The target is a low molecular weight protein arginine phosphatase from Bacillota.

Target sequence: MEEVLNILFVCTGNTCRSVMAQGLFEKMWNEFPEKKIDIKAYSAGVGAVEGINASEEALEILRNEGIDLSHHRSSKVTKELVEKAHYIFTMTRIHKDILLSLYPEAREKIRLFPEYAGMNGREISDPYGRGLENYRLIAGEIKEALKEIMARLNIVGNKDKMLE

Starting minibinder sequence: QFDFDFSDEELEEAWKLLIEYLKREDPKLAESVVKEIKSMSLEERKNFFKVLVKYIRRKMRERERERRRQ

In silico complex, binder last:
């Protein structure tokens, strides 16, 4: 039995922020010590065009981290993805509000990403239009949030073991 | 209708009207929307418009119910 915890990162286009979050999560979780659960990450966009590549800037940032997502193809948020996810992490408040409106039954799993990481009052801003350095800054914010989220999610598995 | 036949000009005008409406009804939401659409291609703007209109319609129905409950 391997119950997999599914997490979904959501931005608008699924070409930048949510792709960086997915890729960085996958690398950092693979390296995370003493995992107690299995976690699989997905990403999607509320306004995505299906099947386009990640932005060149996002791919460059990920390549500098040793992550090759040149094969990534953008996906829309769908009911199927929402139902499969145990946690849905939105980059901004507008993303969260849109998802809550479209999928009210999923209210309890839709979270503002930086808020779930304890970074209250924060959003993961679109780095578009301000150069590669802004993408690096945003990637750093994503990594900061991911560190907190990974620790928190691993505790859920440990909590289940303690309740046996 | 919205799903199929926006010309580029019609979509641009529809976005302008929606943003003007939001600036009056929910300025914080308007600011967030303006930020998000800056990076979007035309096709992404079409998709986002559809989901945003659905959200706004639901939000307005919720406000109407709140008013009736007094």
């Amino acid at each position: 039995m391997e119950e997999v915890l599914n997490i979904l990162f959501v931005c608008t286009g699924n070409t930048c922020r949510s792709v960086m979050a997915q890729g960085l999560f996958e690398k950092m979780w693979n390296e995370f010590p003493e995992k107690k659960i299995d976690i699989k990450a997905y990403s999607a966009g509320v306004g995505a065009v299906e099947g386009i590549n990640a932005s060149e800037e996002a791919l460059e940032i990920l390549r500098n981290e040793g992550i090759d997502l040149s094969h990534h193809r953008s996906s829309k948020v769908t009911k199927e993805l929402v139902e499969k996810a145990h946690y849905i992490f939105t980059m901004t408040r507008i993303h969260k509000d849109i998802l809550l409106s479209l999928y009210p039954e999923a209210r309890e799993k839709i979270r503002l990403f930086p808020e779930y990481a304890g970074m209250n009052g924060r959003e993961i801003s679109d780095p578009y239009g301000r150069g590669l350095e802004n993408y690096r800054l945003i990637a750093g914010e994503i990594k900061e949030a991911l560190k907190e989220i990974m620790a928190r999610l691993n505790i859920v598995g440990n909590k289940d073991k303690m309740l046996e | 209708q919205f799903d199929f036949d926006f010309s580029d000009e019609e979509l641009e005008e529809a976005w302008k009207l929606l943003i003007e409406y939001l600036k009056r009804e929910d300025p914080k939401l308007a600011e967030s929307v303006v930020k998000e659409i800056k990076s979007m291609s035309l096709e992404e703007r079409k998709n986002f418009f559809k989901v945003l209109v659905k959200y706004i319609r639901r939000k307005m129905r919720e406000r109407e119910r709140e008013r009736r409950r007094q």

All structures and binding effects described here are computed, not measured.

## Mutant 1: L52->V

L52, in the binder's third helix, lightly brushes target I94 and I98. Shortening it to valine gives a poorer predicted binder, so the starting design remains the reference, the best design so far. Valine grazes only target I98, suggesting that leucine's reach is useful even for a marginal contact.

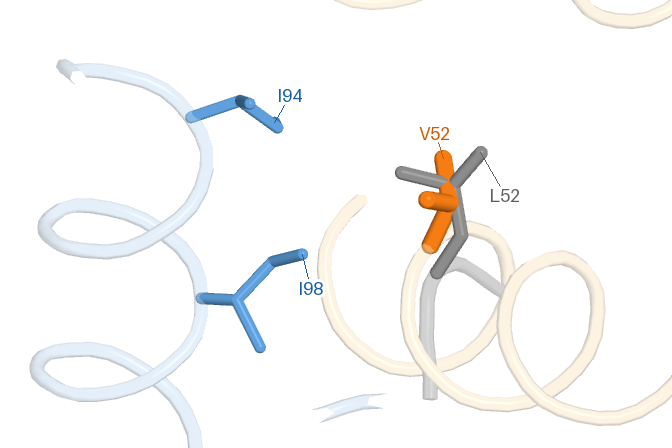
L52->V beside target I94 and I98, with the old side chain gray, the new one orange and target residues blue. Dashes in these pictures mark polar contacts in a single prediction; the text follows the consensus of the predictions, so the two can differ.

## Mutant 2: Y55->L

A turn further along helix 3, Y55 rests against target D97, I98 and S101. With leucine, the modelled interface improves, and this mutant becomes the reference. Leucine keeps the same partners and may simply fit them better than a bulky ring. Meanwhile, binder N47 gains a hydrogen bond to the target backbone at G47, and binder R58 loses one at S101.

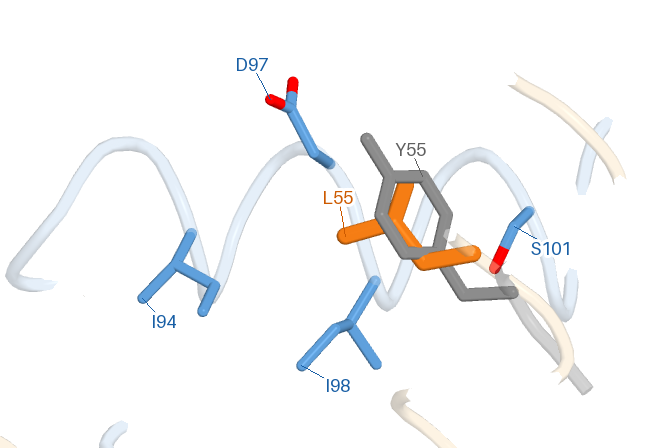
Y55->L with target I94, D97, I98 and S101.

## Mutant 3: V51->A

The binder's V51, also in helix 3, nestles against target I98 and L102. Alanine is predicted to diminish binding. It only skims target V46 and I98, probably leaving this hydrophobic patch underfilled.

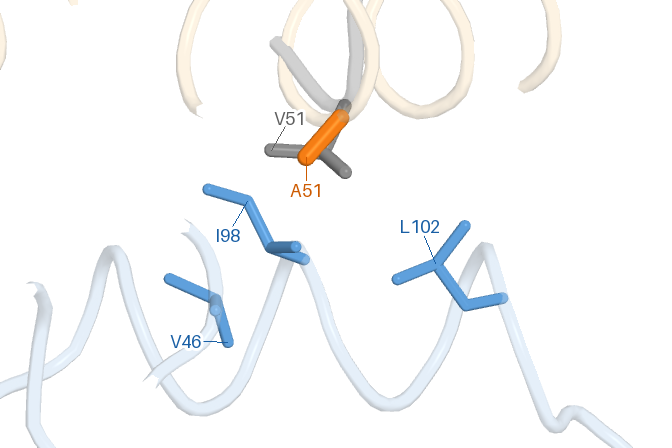
V51->A with target V46, I98 and L102.

## Mutant 4: L29->G + N47->W + F48->L

L29 in helix 2 leans on target I94. In helix 3, N47 hydrogen-bonds to the target backbone at G47 and A48, while F48 contacts target T12, V46 and I98. Predicted binding is far weaker, and no reliable bound arrangement emerges. Lost hydrophobic bulk or lost hydrogen bonds could each contribute.

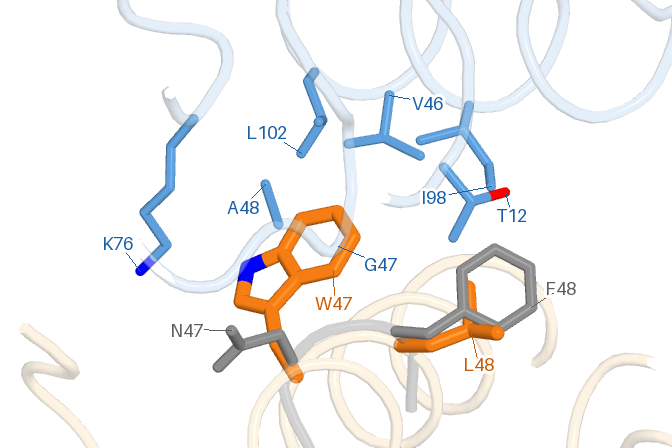
N47->W + F48->L overlaid on the reference pose, near target T12, V46, G47, A48 and I98.

## Mutant 5: S32->T + E44->K + R58->A

S32 in helix 2 touches target I94. In helix 3, E44 grazes target G13, G47 and V49, and R58 lies against target S101. The modelled interface deteriorates sharply.

T32 keeps the target I94 contact, binder V33 joins it, and K44 settles against target G13. However, A58 scarcely reaches target S101, and binder N47 and V51 lose the G47 hydrogen bond and L102 contact, respectively. The losses along helix 3 may outweigh the gains.

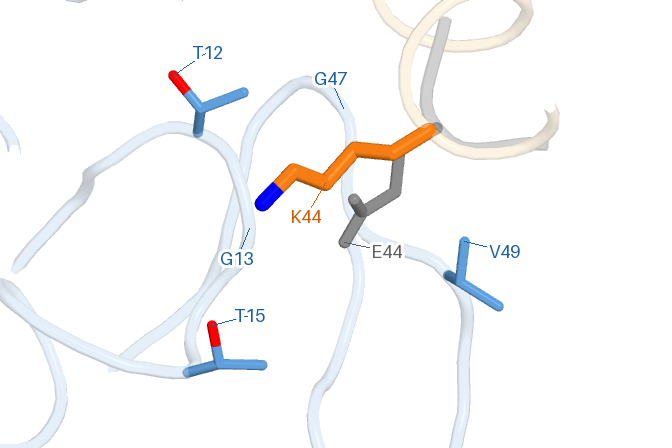
E44->K with target G13, G47 and V49.

## Mutant 6: L29->W + S39->A + E43->V

L29 meets target I94, and E43 in helix 3 meets target V49. Between them, loop residue S39 hydrogen-bonds to target D126 and touches target Y128. This combination is a much poorer predicted binder, with no dependable placement on the target. Alanine cannot make serine's hydrogen bond and tryptophan may crowd target I94, but their effects cannot be separated.

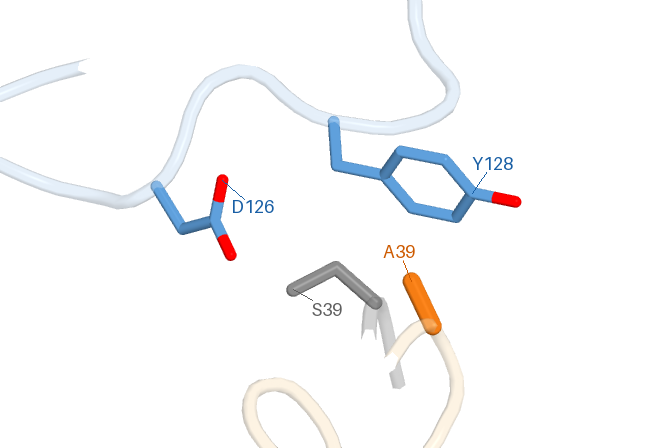
S39->A overlaid on the reference pose, with target D126 and Y128.

## Mutant 7: S32->Q + N47->F + V51->S

S32 sits against target I94, N47 bonds to the backbone of target G47 and A48, and V51 covers target I98 and L102. Replacing all three is predicted to diminish binding greatly, and the complex becomes uncertain. Plausibly the chemistry is mismatched, with a nonpolar ring facing backbone polar groups and a hydroxyl facing a hydrophobic patch.

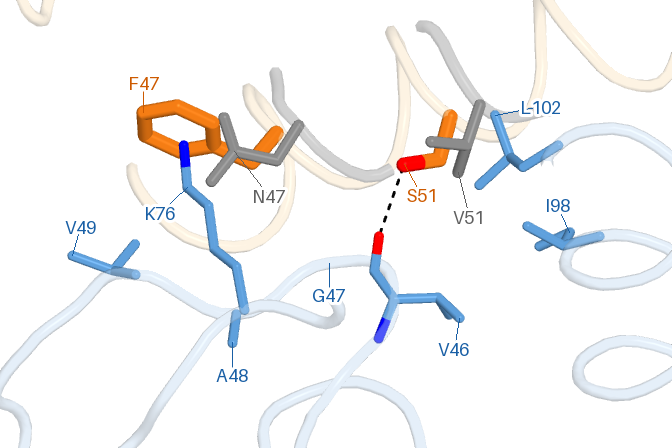
N47->F + V51->S with target G47, A48, I98 and L102.

## Mutant 8: V51->S

Here the only replacement is at V51, the partner of target I98 and L102. Predicted binding is weaker. Serine finds a hydrogen bond to the backbone of target V46, but the hydrophobic contacts disappear, as does binder N47's bond to target G47. As with alanine, the likely problem is too little nonpolar bulk.

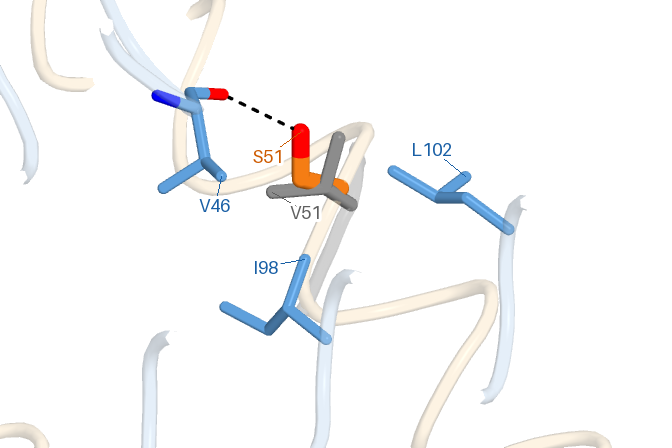
V51->S with target V46, I98 and L102.

## Mutant 9: S39->G + E44->Q + K54->E

S39 engages target D126 and Y128, E44 skims target G13, G47 and V49, and K54 in helix 3 lies on target L102. The modelled interface deteriorates.

G39 loses the hydrogen bond and only brushes target Y128, Q44 stays peripheral, and E54 leaves target L102 to graze S101. Binder S32 also loses its contact with target I94. The changes at 39 and 54 look the likelier causes.

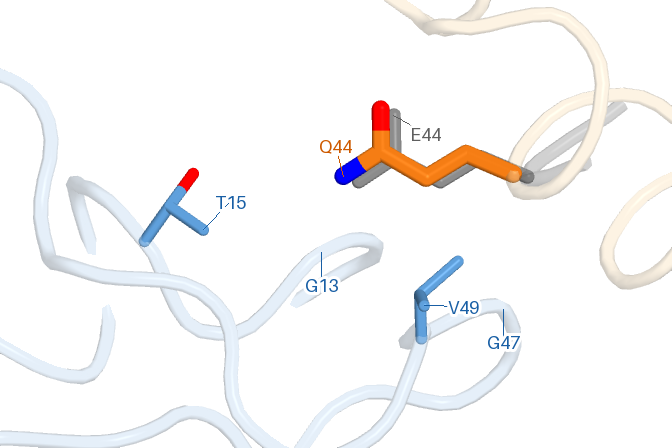
E44->Q with target G13, T15, G47 and V49.

## Mutant 10: E44->Q

This mutant removes only the charge of E44, which lightly touches target G13, G47 and V49. Predicted binding is essentially unchanged, and the reference stays. Glutamine makes the same faint contacts, though binder N47 loses its bond to target G47. The negative charge appears dispensable, which points to the other replacements in mutant 9.

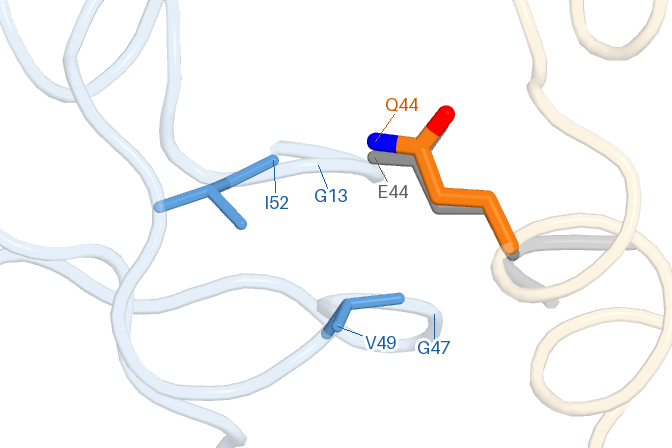
E44->Q with target G13, G47, V49 and I52.

## Mutant 11: K38->P + E43->A + E44->Q

Loop residue K38 just reaches target Y128, E43 rests on target V49, and E44 skims target G13, G47 and V49. Together the replacements are predicted to boost binding, and all three join Y55->L in the reference.

P38 now sits against target Y128, while A43 and Q44 make only light contacts and binder N47 loses its bond to target G47. Proline can stack on an aromatic ring and stiffen a loop, an appealing explanation, although no mutant isolates it.

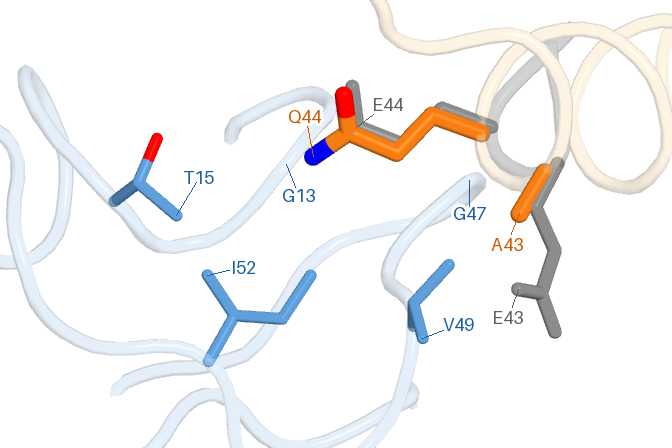
E43->A + E44->Q with target G13, T15, G47 and V49.

## Mutant 12: L52->Y

In the new reference, L52 only grazes target I94. Tyrosine makes a far poorer predicted binder, with no convincing bound structure. Since smaller valine also lost ground, this position may need leucine's particular shape, perhaps for the binder's own packing. Its sparse target contacts do not explain so large an effect.

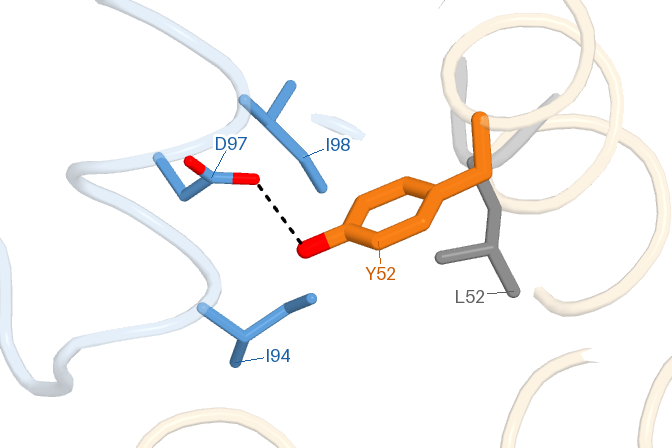
L52->Y with target I94, D97 and I98.

## Mutant 13: K35->R + E36->R + V51->I

In helix 2, K35 brushes target D126. E36 hydrogen-bonds to target T12 and forms a salt bridge with target R17, despite lying near the like-charged D126. V51 covers target I98 and L102.

Predicted binding is much weaker, and the binder cannot be placed with confidence. Arginine at 36 would probably repel target R17, though the other replacements may contribute.

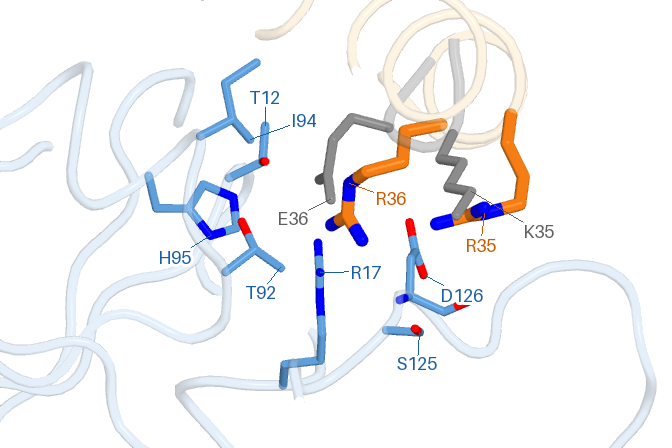
K35->R + E36->R overlaid on the reference pose, near target T12, R17 and D126.

## Mutant 14: E36->Q + F48->W + R58->Q

E36 pairs with target T12 and R17, F48 sits among target T12, V46 and I98, and R58 touches target S101. The modelled interface deteriorates greatly, and the binder docks differently.

Q36 moves to target I94, W48 meets target I94, H95 and I98, and Q58 has no stable partner. Removing the salt bridge while enlarging the ring may dislodge the original arrangement.

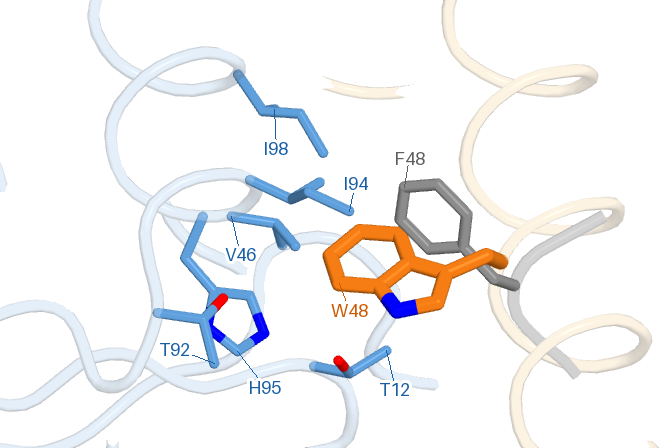
F48->W with the reference binder overlaid on the new pose, near target T12, V46, I94, H95 and I98.

## Mutant 15: E36->K + Q44->N + L55->I

E36 holds target T12 and R17, Q44 skims target G13, T15, G47 and V49, and L55 rests on target D97 and I98. The result is a far poorer predicted binder with no well-defined complex. Charge reversal beside target R17 is again a suspect, but isoleucine's branching could also fit helix 3 badly.

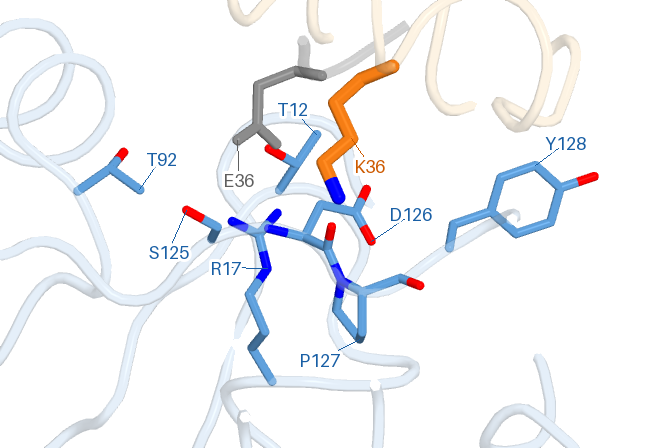
E36->K overlaid on the reference pose, near target T12, R17 and D126.

## Mutant 16: R58->K

The binder's R58 lies against target S101. With lysine, predicted binding holds about steady, and the reference is kept. The contact survives, suggesting that either long, positive side chain serves.

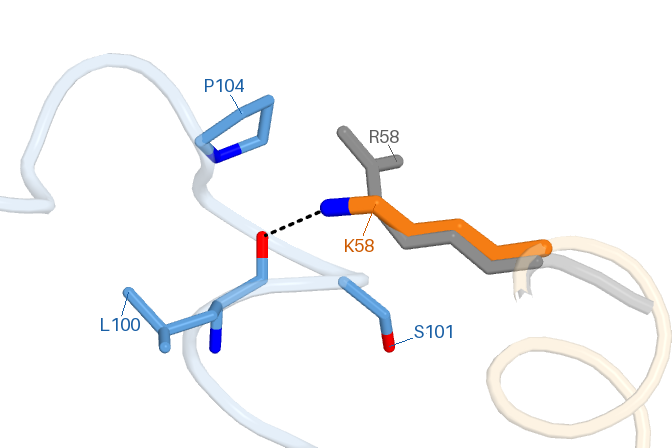
R58->K with target L100, S101 and P104.

## The best design and what the target wants

The best design is mutant 11, carrying K38->P + E43->A + E44->Q + Y55->L. It is a far better predicted binder than the start, with a confidently modelled interface.

Final sequence: QFDFDFSDEELEEAWKLLIEYLKREDPKLAESVVKEIPSMSLAQRKNFFKVLVKLIRRKMRERERERRRQ

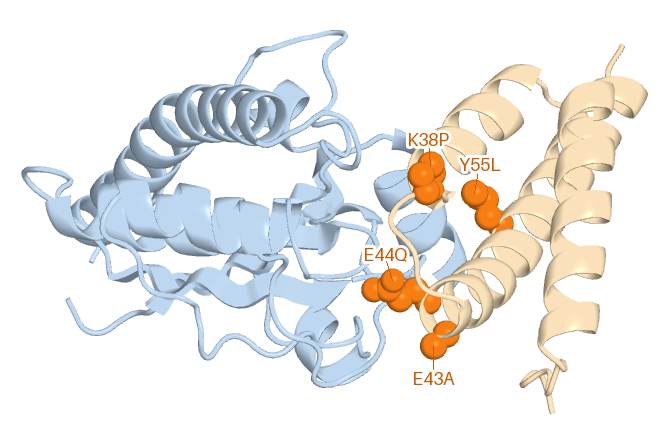
The final complex, with the target pale blue, the binder pale orange and side chains that differ from the start as orange spheres.

The predictions favor well-fitted, mostly nonpolar cover for the target's helical I94, I98 and L102. Binder L29, S32 and V33 gather on I94, while F48, V51, K54 and L55 cover the other two. Valine at 51 does better than alanine or serine, leucine at 52 better than valine or tyrosine, and leucine at 55 better than tyrosine.

They also favor keeping the binder's polar anchors: E36 for target T12 and R17, S39 for target D126, and N47 for the target backbone at A48. Proline at 38 appears to suit target Y128. These preferences, like those at 29, 32, 48 and 54, rest on combined replacements and are less certain.

Binder position 44 accepts glutamate or glutamine, and 58 accepts arginine or lysine. The predictions argue against shrinking 51 or resizing 52 and, more tentatively, against a positive charge at 36 or a large aromatic ring at 47.